Designing a minibinder against Norphogenetic protein from Escherichia coli

The surface this binder covers on Norphogenetic protein includes two strand regions, a helix with small and hydrophobic side chains, and a patch near the C-terminus. The 89-residue binder meets it with strands, loops and a helix. The structures and binding outcomes here all come from computation, and none has been measured.

Target sequence: MLLSLPDVKEREVRDGVLCFRRVAERGTEPKNTNSPEWRAWRWSAHFGLCEDENEIASGNSAYGALNLVFHIGFKHVALVGVDATQEPRVHSGGTPKNLSHLPLLFQSAREQIDVVSCGKMGGIPQMTLKEWLKNT

Starting binder: MKFARIKPNKENNDFIFKPKIGELKGDKPIVVANLNDDYGDDDDDDDGEFVALELDDDIDEDLDELEKYDPKFAKKVKKIVKKIKKELN

Backbone model:
Amino acid sequence: MLLSLPDVKEREVRDGVLCFRRVAERGTEPKNTNSPEWRAWRWSAHFGLCEDENEIASGNSAYGALNLVFHIGFKHVALVGVDATQEPRVHSGGTPKNLSHLPLLFQSAREQIDVVSCGKMGGIPQMTLKEWLKNT
Amino acid sequence: MKFARIKPNKENNDFIFKPKIGELKGDKPIVVANLNDDYGDDDDDDDGEFVALELDDDIDEDLDELEKYDPKFAKKVKKIVKKIKKELN
């Protein structure tokens, strides 16, 4: 595991492990704490994928994974198993999942990369993986 | 077939990228698939594990080779690939 952020050359040396600085933004807290915008603020989301190859946008790990493949140079991405329904509650026996901000994050990347959802997430084109493979 | 394991490191604010079978080149469409059945199971949504993979005809051979070096990860990826193949039928 490589954890260095200050030196780009070190991130490429260790056993295929790459390290990125996570870029976080936190403006004024939205008034409506039940809104997707509040969730984005809560997780310090950076809207738009980071263009700097040493940086990964904050806000959600799937969104960070998109930023990573964007850095590698991919132009066409299908997301599988990335769901942003506000309900379901308690599927894995844990606390309720609230990923309602994910559509805002992925929508903000639409001008940078051709990304589609093969899961239950709006804000970007939704289609089956079969449909995506036919059109890509 | 090319694979990349994508896992955030919460303690150090990093992503871990471990290409196991060749390097991803960025010249083909790519699937980013969730490997974690419990993804987003609380308010801390930075805890995920994903695989970036290119779908091509030699995927089974590449997975057999991956299993030699990282059998636990290969098992997770084989599970997702099996699910993907069912959806394509």

Each mutant is made from, and compared with, the working design, meaning the best so far. Substitutions are always in the binder, and the partners they contact belong to the target.

Problem: Binder I16 rests against target V17. Is the I16A mutant predicted to bind worse than the working design?

Solution: No, about equally. Alanine only grazes V17 and L18, suggesting that this strand position needs little bulk. I16 stays.

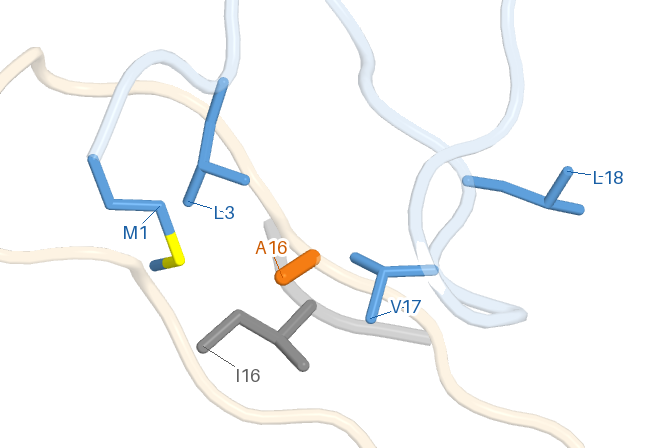
I16A, with the old side chain gray, the new one orange, and target residues including V17 and L18 blue. Here and below, any dashes link polar atoms that lie close in one sampled model; only those that persist from model to model count as bonds in the text.

Problem: Binder D46 forms a salt bridge with target R22, F50 covers S61, A62 and A65, and L88 meets L129, K130 and L133. Would D46E, F50L and L88E be a step backward?

Solution: Yes, predicted binding worsens. The salt bridge persists, but L50 loses A65 and E88 retains only L133. Reduced hydrophobic contact is a plausible cause.

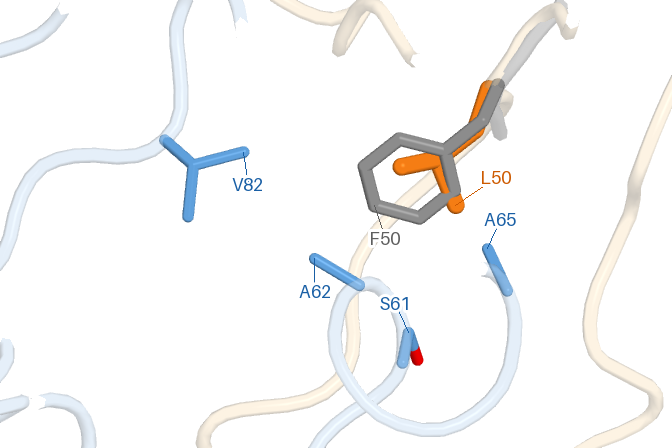
F50L beside target S61, A62, A65 and V82.

Problem: Binder N13 lies against target R22. Is N13D something I'd regret ordering?

Solution: Not really; predicted binding is about unchanged. Aspartate forms no salt bridge with R22 and merely brushes F20. N13 stays.

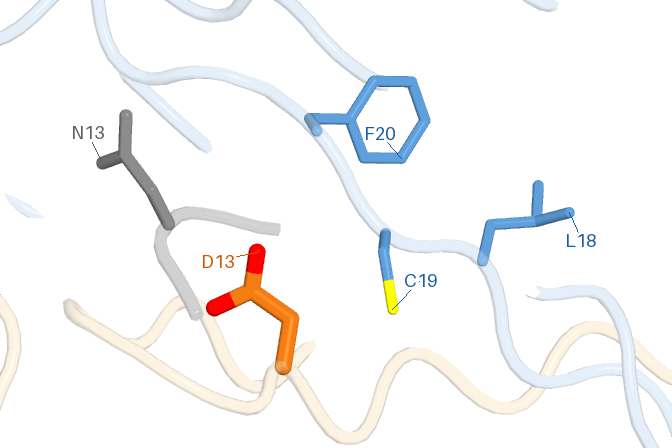
N13D near target L18, C19 and F20, with the old binder overlaid on the new pose.

Problem: Binder F17 touches target L18, L68 and I72, Y39 meets N60 and L99, and F50 covers S61, A62 and A65. Does binding survive F17L, Y39E and F50W intact?

Solution: No, it is predicted to weaken. L17 loses I72 and E39 has no stable partner. These losses may outweigh W50's added contact with V82 and hydrogen bond to S61.

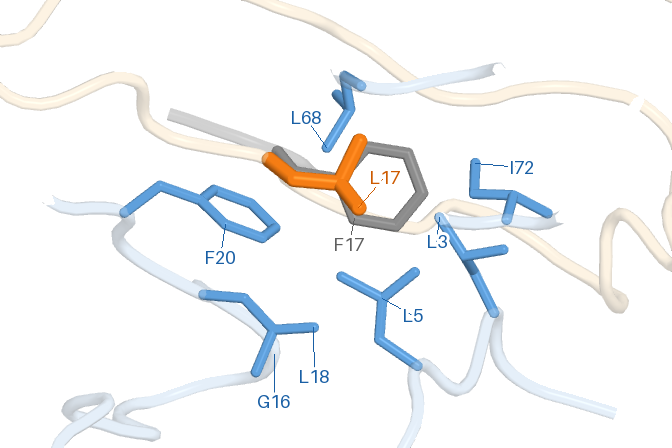
F17L among target L18, F20, L68 and I72.

Problem: Binder G26, in a loop, skims target I72, G73 and F74. Is G26L expected to increase affinity?

Solution: Yes, an increase is expected. Leucine settles against those residues, probably burying hydrophobic surface that glycine leaves open. Binder N13 and F15 also gain backbone hydrogen bonds with target R22 and F20. G26L joins the working design.

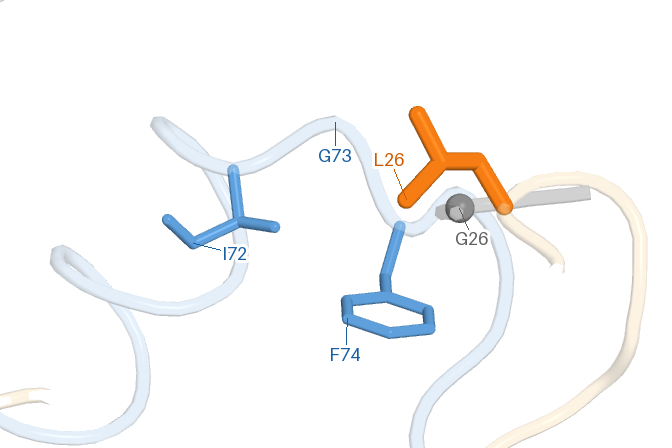
G26L beside target I72, G73 and F74.

Problem: Binder F17 contacts target L18, L68 and I72, L26 covers I72 through F74, and A33 meets V80. The mutant with F17L, L26G and A33S binds about as well as the working design: true or false?

Solution: False; it is predicted to bind worse. S33 adds a hydrogen bond to V80's backbone, but L17 and G26 make little contact, likely uncovering the patch around I72.

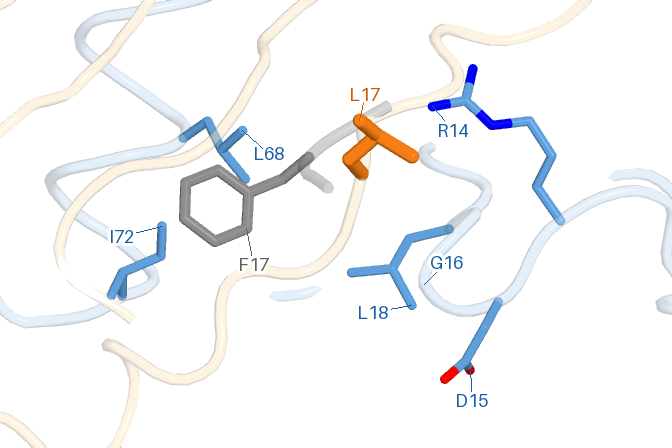
F17L with target L18, L68 and I72.

Problem: Binder D14 rests on target F20, while K10 and K25 graze R22 and F74, respectively. Is the mutant with K10R, D14P and K25L a worse binder?

Solution: Yes, in the prediction. P14 still meets F20, L25 only brushes F74, and R10 finds no lasting partner. The binder shifts, and its N13 loses the backbone bond to target R22. Proline, lacking an amide hydrogen, may disturb this strand.

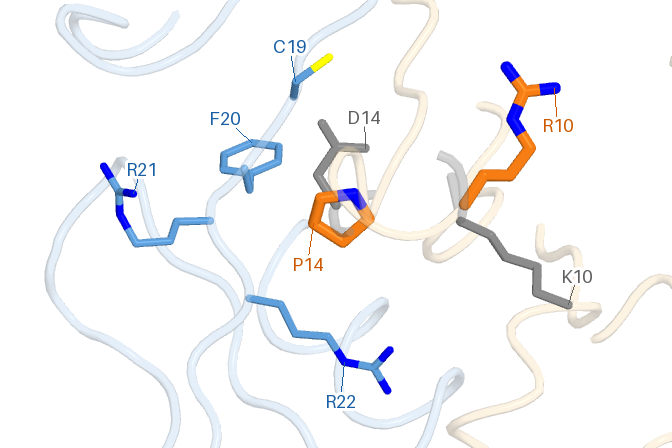
D14P and K10R near target C19, F20, R21 and R22.

Problem: Binder K10 grazes target R22, P29 lies against W132 and T136, and A33 meets V80. Would K10E, P29T and A33I be a step backward?

Solution: Yes, computed binding worsens greatly. T29 keeps its partners, but E10 has none and I33 hardly reaches V80. Binder N13 and F15 lose backbone bonds to the target, so poorer strand pairing may contribute.

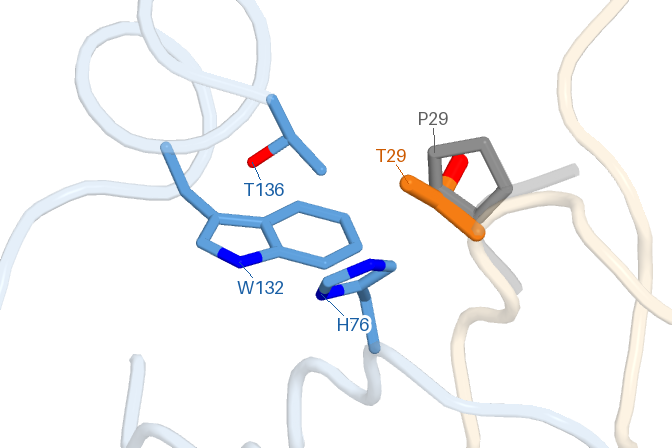
P29T beside target H76, W132 and T136.

Problem: Binder F50, on a strand, covers target S61, A62 and A65. Would I regret ordering F50L alone?

Solution: Probably; predicted binding gets worse. Leucine reaches the same residues, but a flat ring may cover these small helix side chains better. Binder F15 also loses its hold on target F20 and L68.

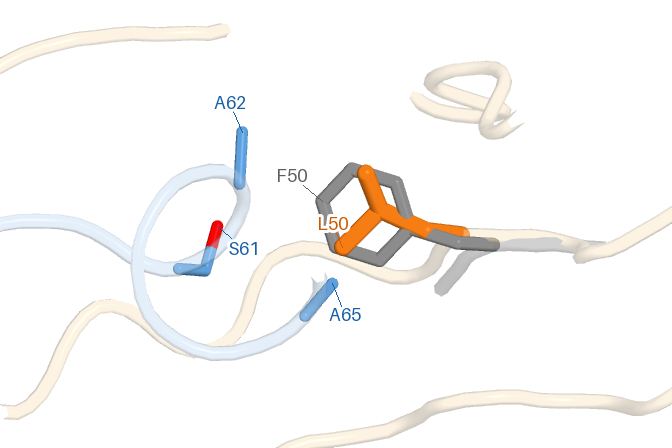
F50L against target S61, A62 and A65.

Problem: Binder L26 covers target I72 through F74, Y39 meets N60, A62 and L99, and F50 touches S61, A62 and A65. Does binding survive L26I, Y39R and F50M intact?

Solution: No, modelled binding weakens sharply. I26 retains only F74, R39 makes no lasting contact, and M50 loses S61. Any of these losses could contribute.

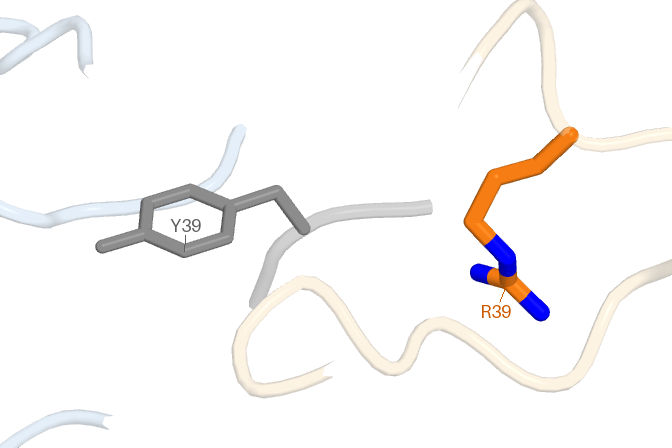
Y39R, with the old binder overlaid on the new pose and no target residue close enough to draw.

Problem: Binder P8 lightly touches target R22 and S61, I16 rests on V17, and D38 grazes K97. Are P8N, I16T and D38L expected to increase affinity?

Solution: Yes, an increase is expected. N8 hydrogen-bonds to S61, T16 contacts both V17 and C19, and L38 just brushes R89. The new bond and the strand-friendly threonine may both help, though neither is tested alone. All three substitutions enter the working design.

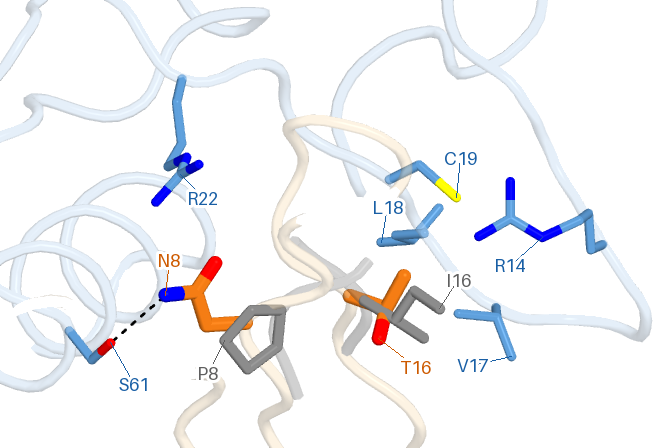
I16T and P8N with target V17, C19, R22 and S61.

Problem: Binder D47 makes only glancing contact with target S61. The D47Q mutant and the working design bind about equally: true or false?

Solution: True, as predicted. Glutamine finds no stable partner, so this loop position seems to contribute little. D47 stays.

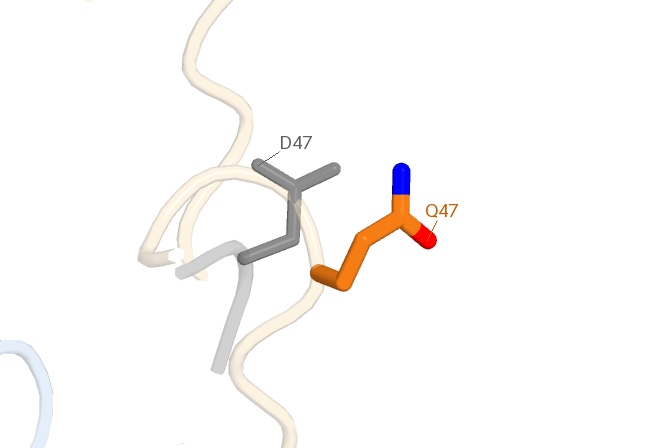
D47Q, with no target residue close enough to draw.

Problem: Binder T16 touches target V17 and C19, F17 lies against L68 and I72, and L88 meets L129, K130 and L133. Is the mutant with T16A, F17Y and L88I a worse binder?

Solution: Yes, it is predicted to be far worse. The binder shifts, A16 only grazes L18, Y17 holds L18 but leaves L68 and I72, and I88 loses K130. Tyrosine's hydroxyl may suit that hydrophobic patch poorly, though its effect is not isolated.

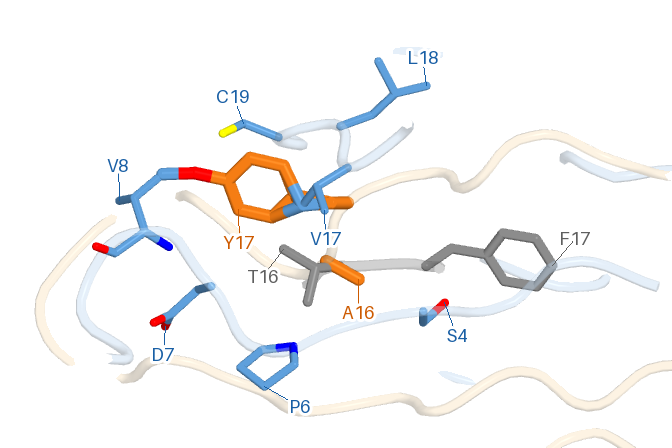
F17Y and T16A near target V17, L18 and C19, with the old binder overlaid on the new pose.

Problem: Binder N13 hydrogen-bonds to target R22, F50 covers S61, A62 and A65, and L55 meets L129 and L133. Would N13L, F50Y and L55F be a step backward?

Solution: Yes, a large one in predicted binding. Y50 adds hydrogen bonds to S61 and A62, but the binder moves, L13 loses the R22 bonds and F55 scarcely reaches L133. The losses apparently outweigh the gains.

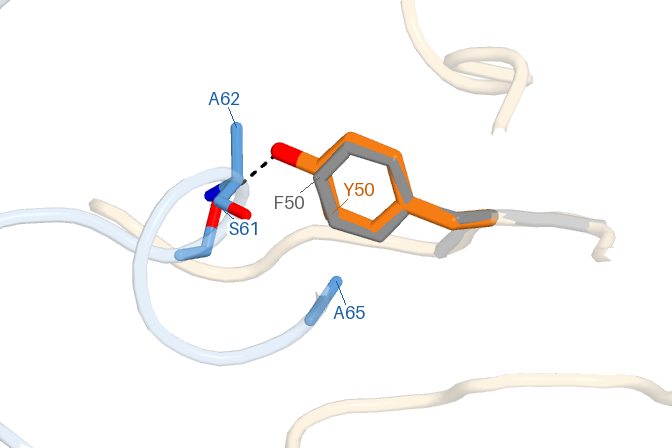
F50Y beside target S61, A62 and A65.

Problem: Binder F15 sits against target I56, S61 and G64, and its backbone pairs with F20. Is F15K something I'd regret ordering?

Solution: Probably; predicted binding gets much worse. Lysine gives up those contacts and only brushes C19 as the binder shifts. The ring likely acts as an anchor that a flexible, charged side chain cannot replace.

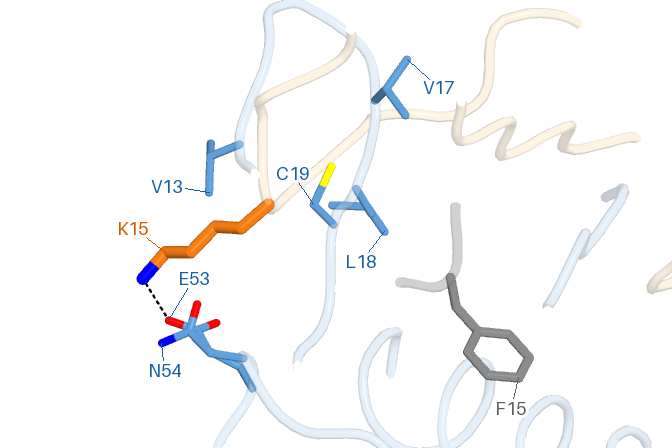
F15K near target V17, L18 and C19, with the old binder overlaid on the new pose.

Problem: Binder K25 grazes target F74, A33 meets V80, and I30 touches F74 and V77 while pairing with the H76 and A78 backbone. Does binding survive K25P, I30V and A33Y intact?

Solution: No, it is predicted to weaken severely. The binder cannot be placed reliably, so contacts cannot explain the result.

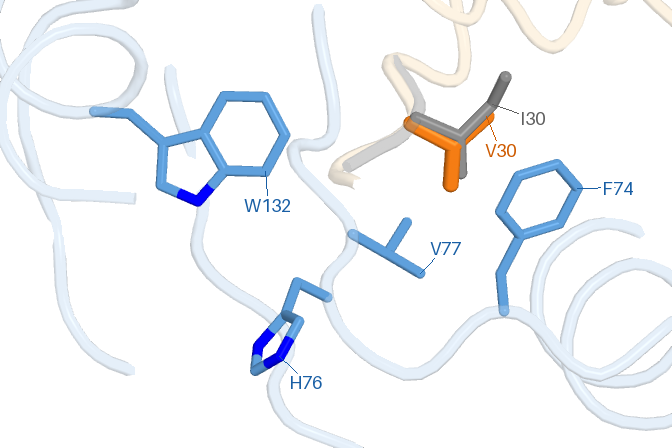
I30V with target F74, H76, V77 and W132.

Problem: Binder M1 has no stable partner, F15 sits against target I56, S61 and G64, and F17 meets L68 and I72. Are M1F, F15H and F17L expected to increase affinity?

Solution: No; a large decrease is expected. The binder shifts and F1 merely skims F74. H15 and L17 keep most side-chain partners but lose their backbone bonds to F20 and L18, suggesting weaker strand pairing.

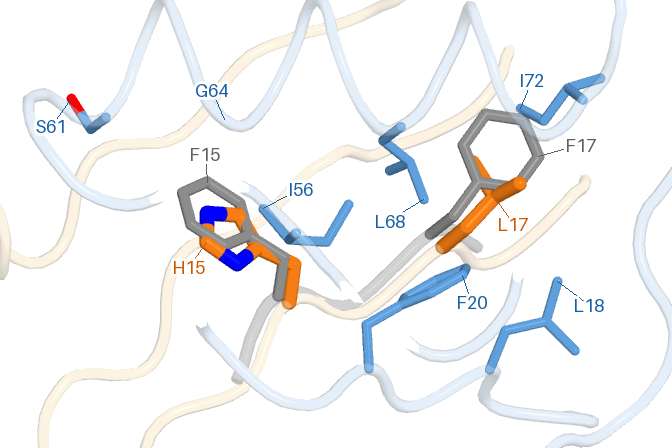
F15H and F17L among target L18, F20, I56, G64, L68 and I72.

The best design overall carries P8N, I16T, G26L and D38L. It is predicted to bind far better than the start, with a confidently modelled interface.

Final binder: MKFARIKNNKENNDFTFKPKIGELKLDKPIVVANLNDLYGDDDDDDDGEFVALELDDDIDEDLDELEKYDPKFAKKVKKIVKKIKKELN

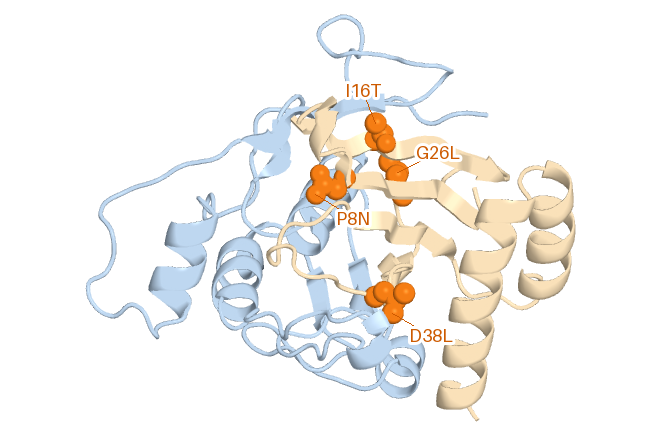
The final complex, with the target pale blue, the binder pale orange and the side chains that differ from the start as orange spheres.

The predictions favor a binder that pairs backbones with two target strands. Binder N13, F15 and F17 bond to target R22, F20 and L18, while binder I30, V32 and N34 follow target H76 through G81. Against the helix running from target S61 to I72, they favor phenylalanine at binder positions 15 and 50, each supported by a single substitution, and at 17, where the evidence comes only from combinations.

Leucine is favored at binder position 26 to cover target I72 through F74, and binder L55 and L88 supply hydrophobic contact with target L129 and L133. Binder N8, T16 and L38 are favored as a set. The substitutions to avoid are lysine at binder position 15 and leucine at 50. Less certainly, the predictions also disfavor proline at 14, bulky residues at 33 and charged replacements for Y39.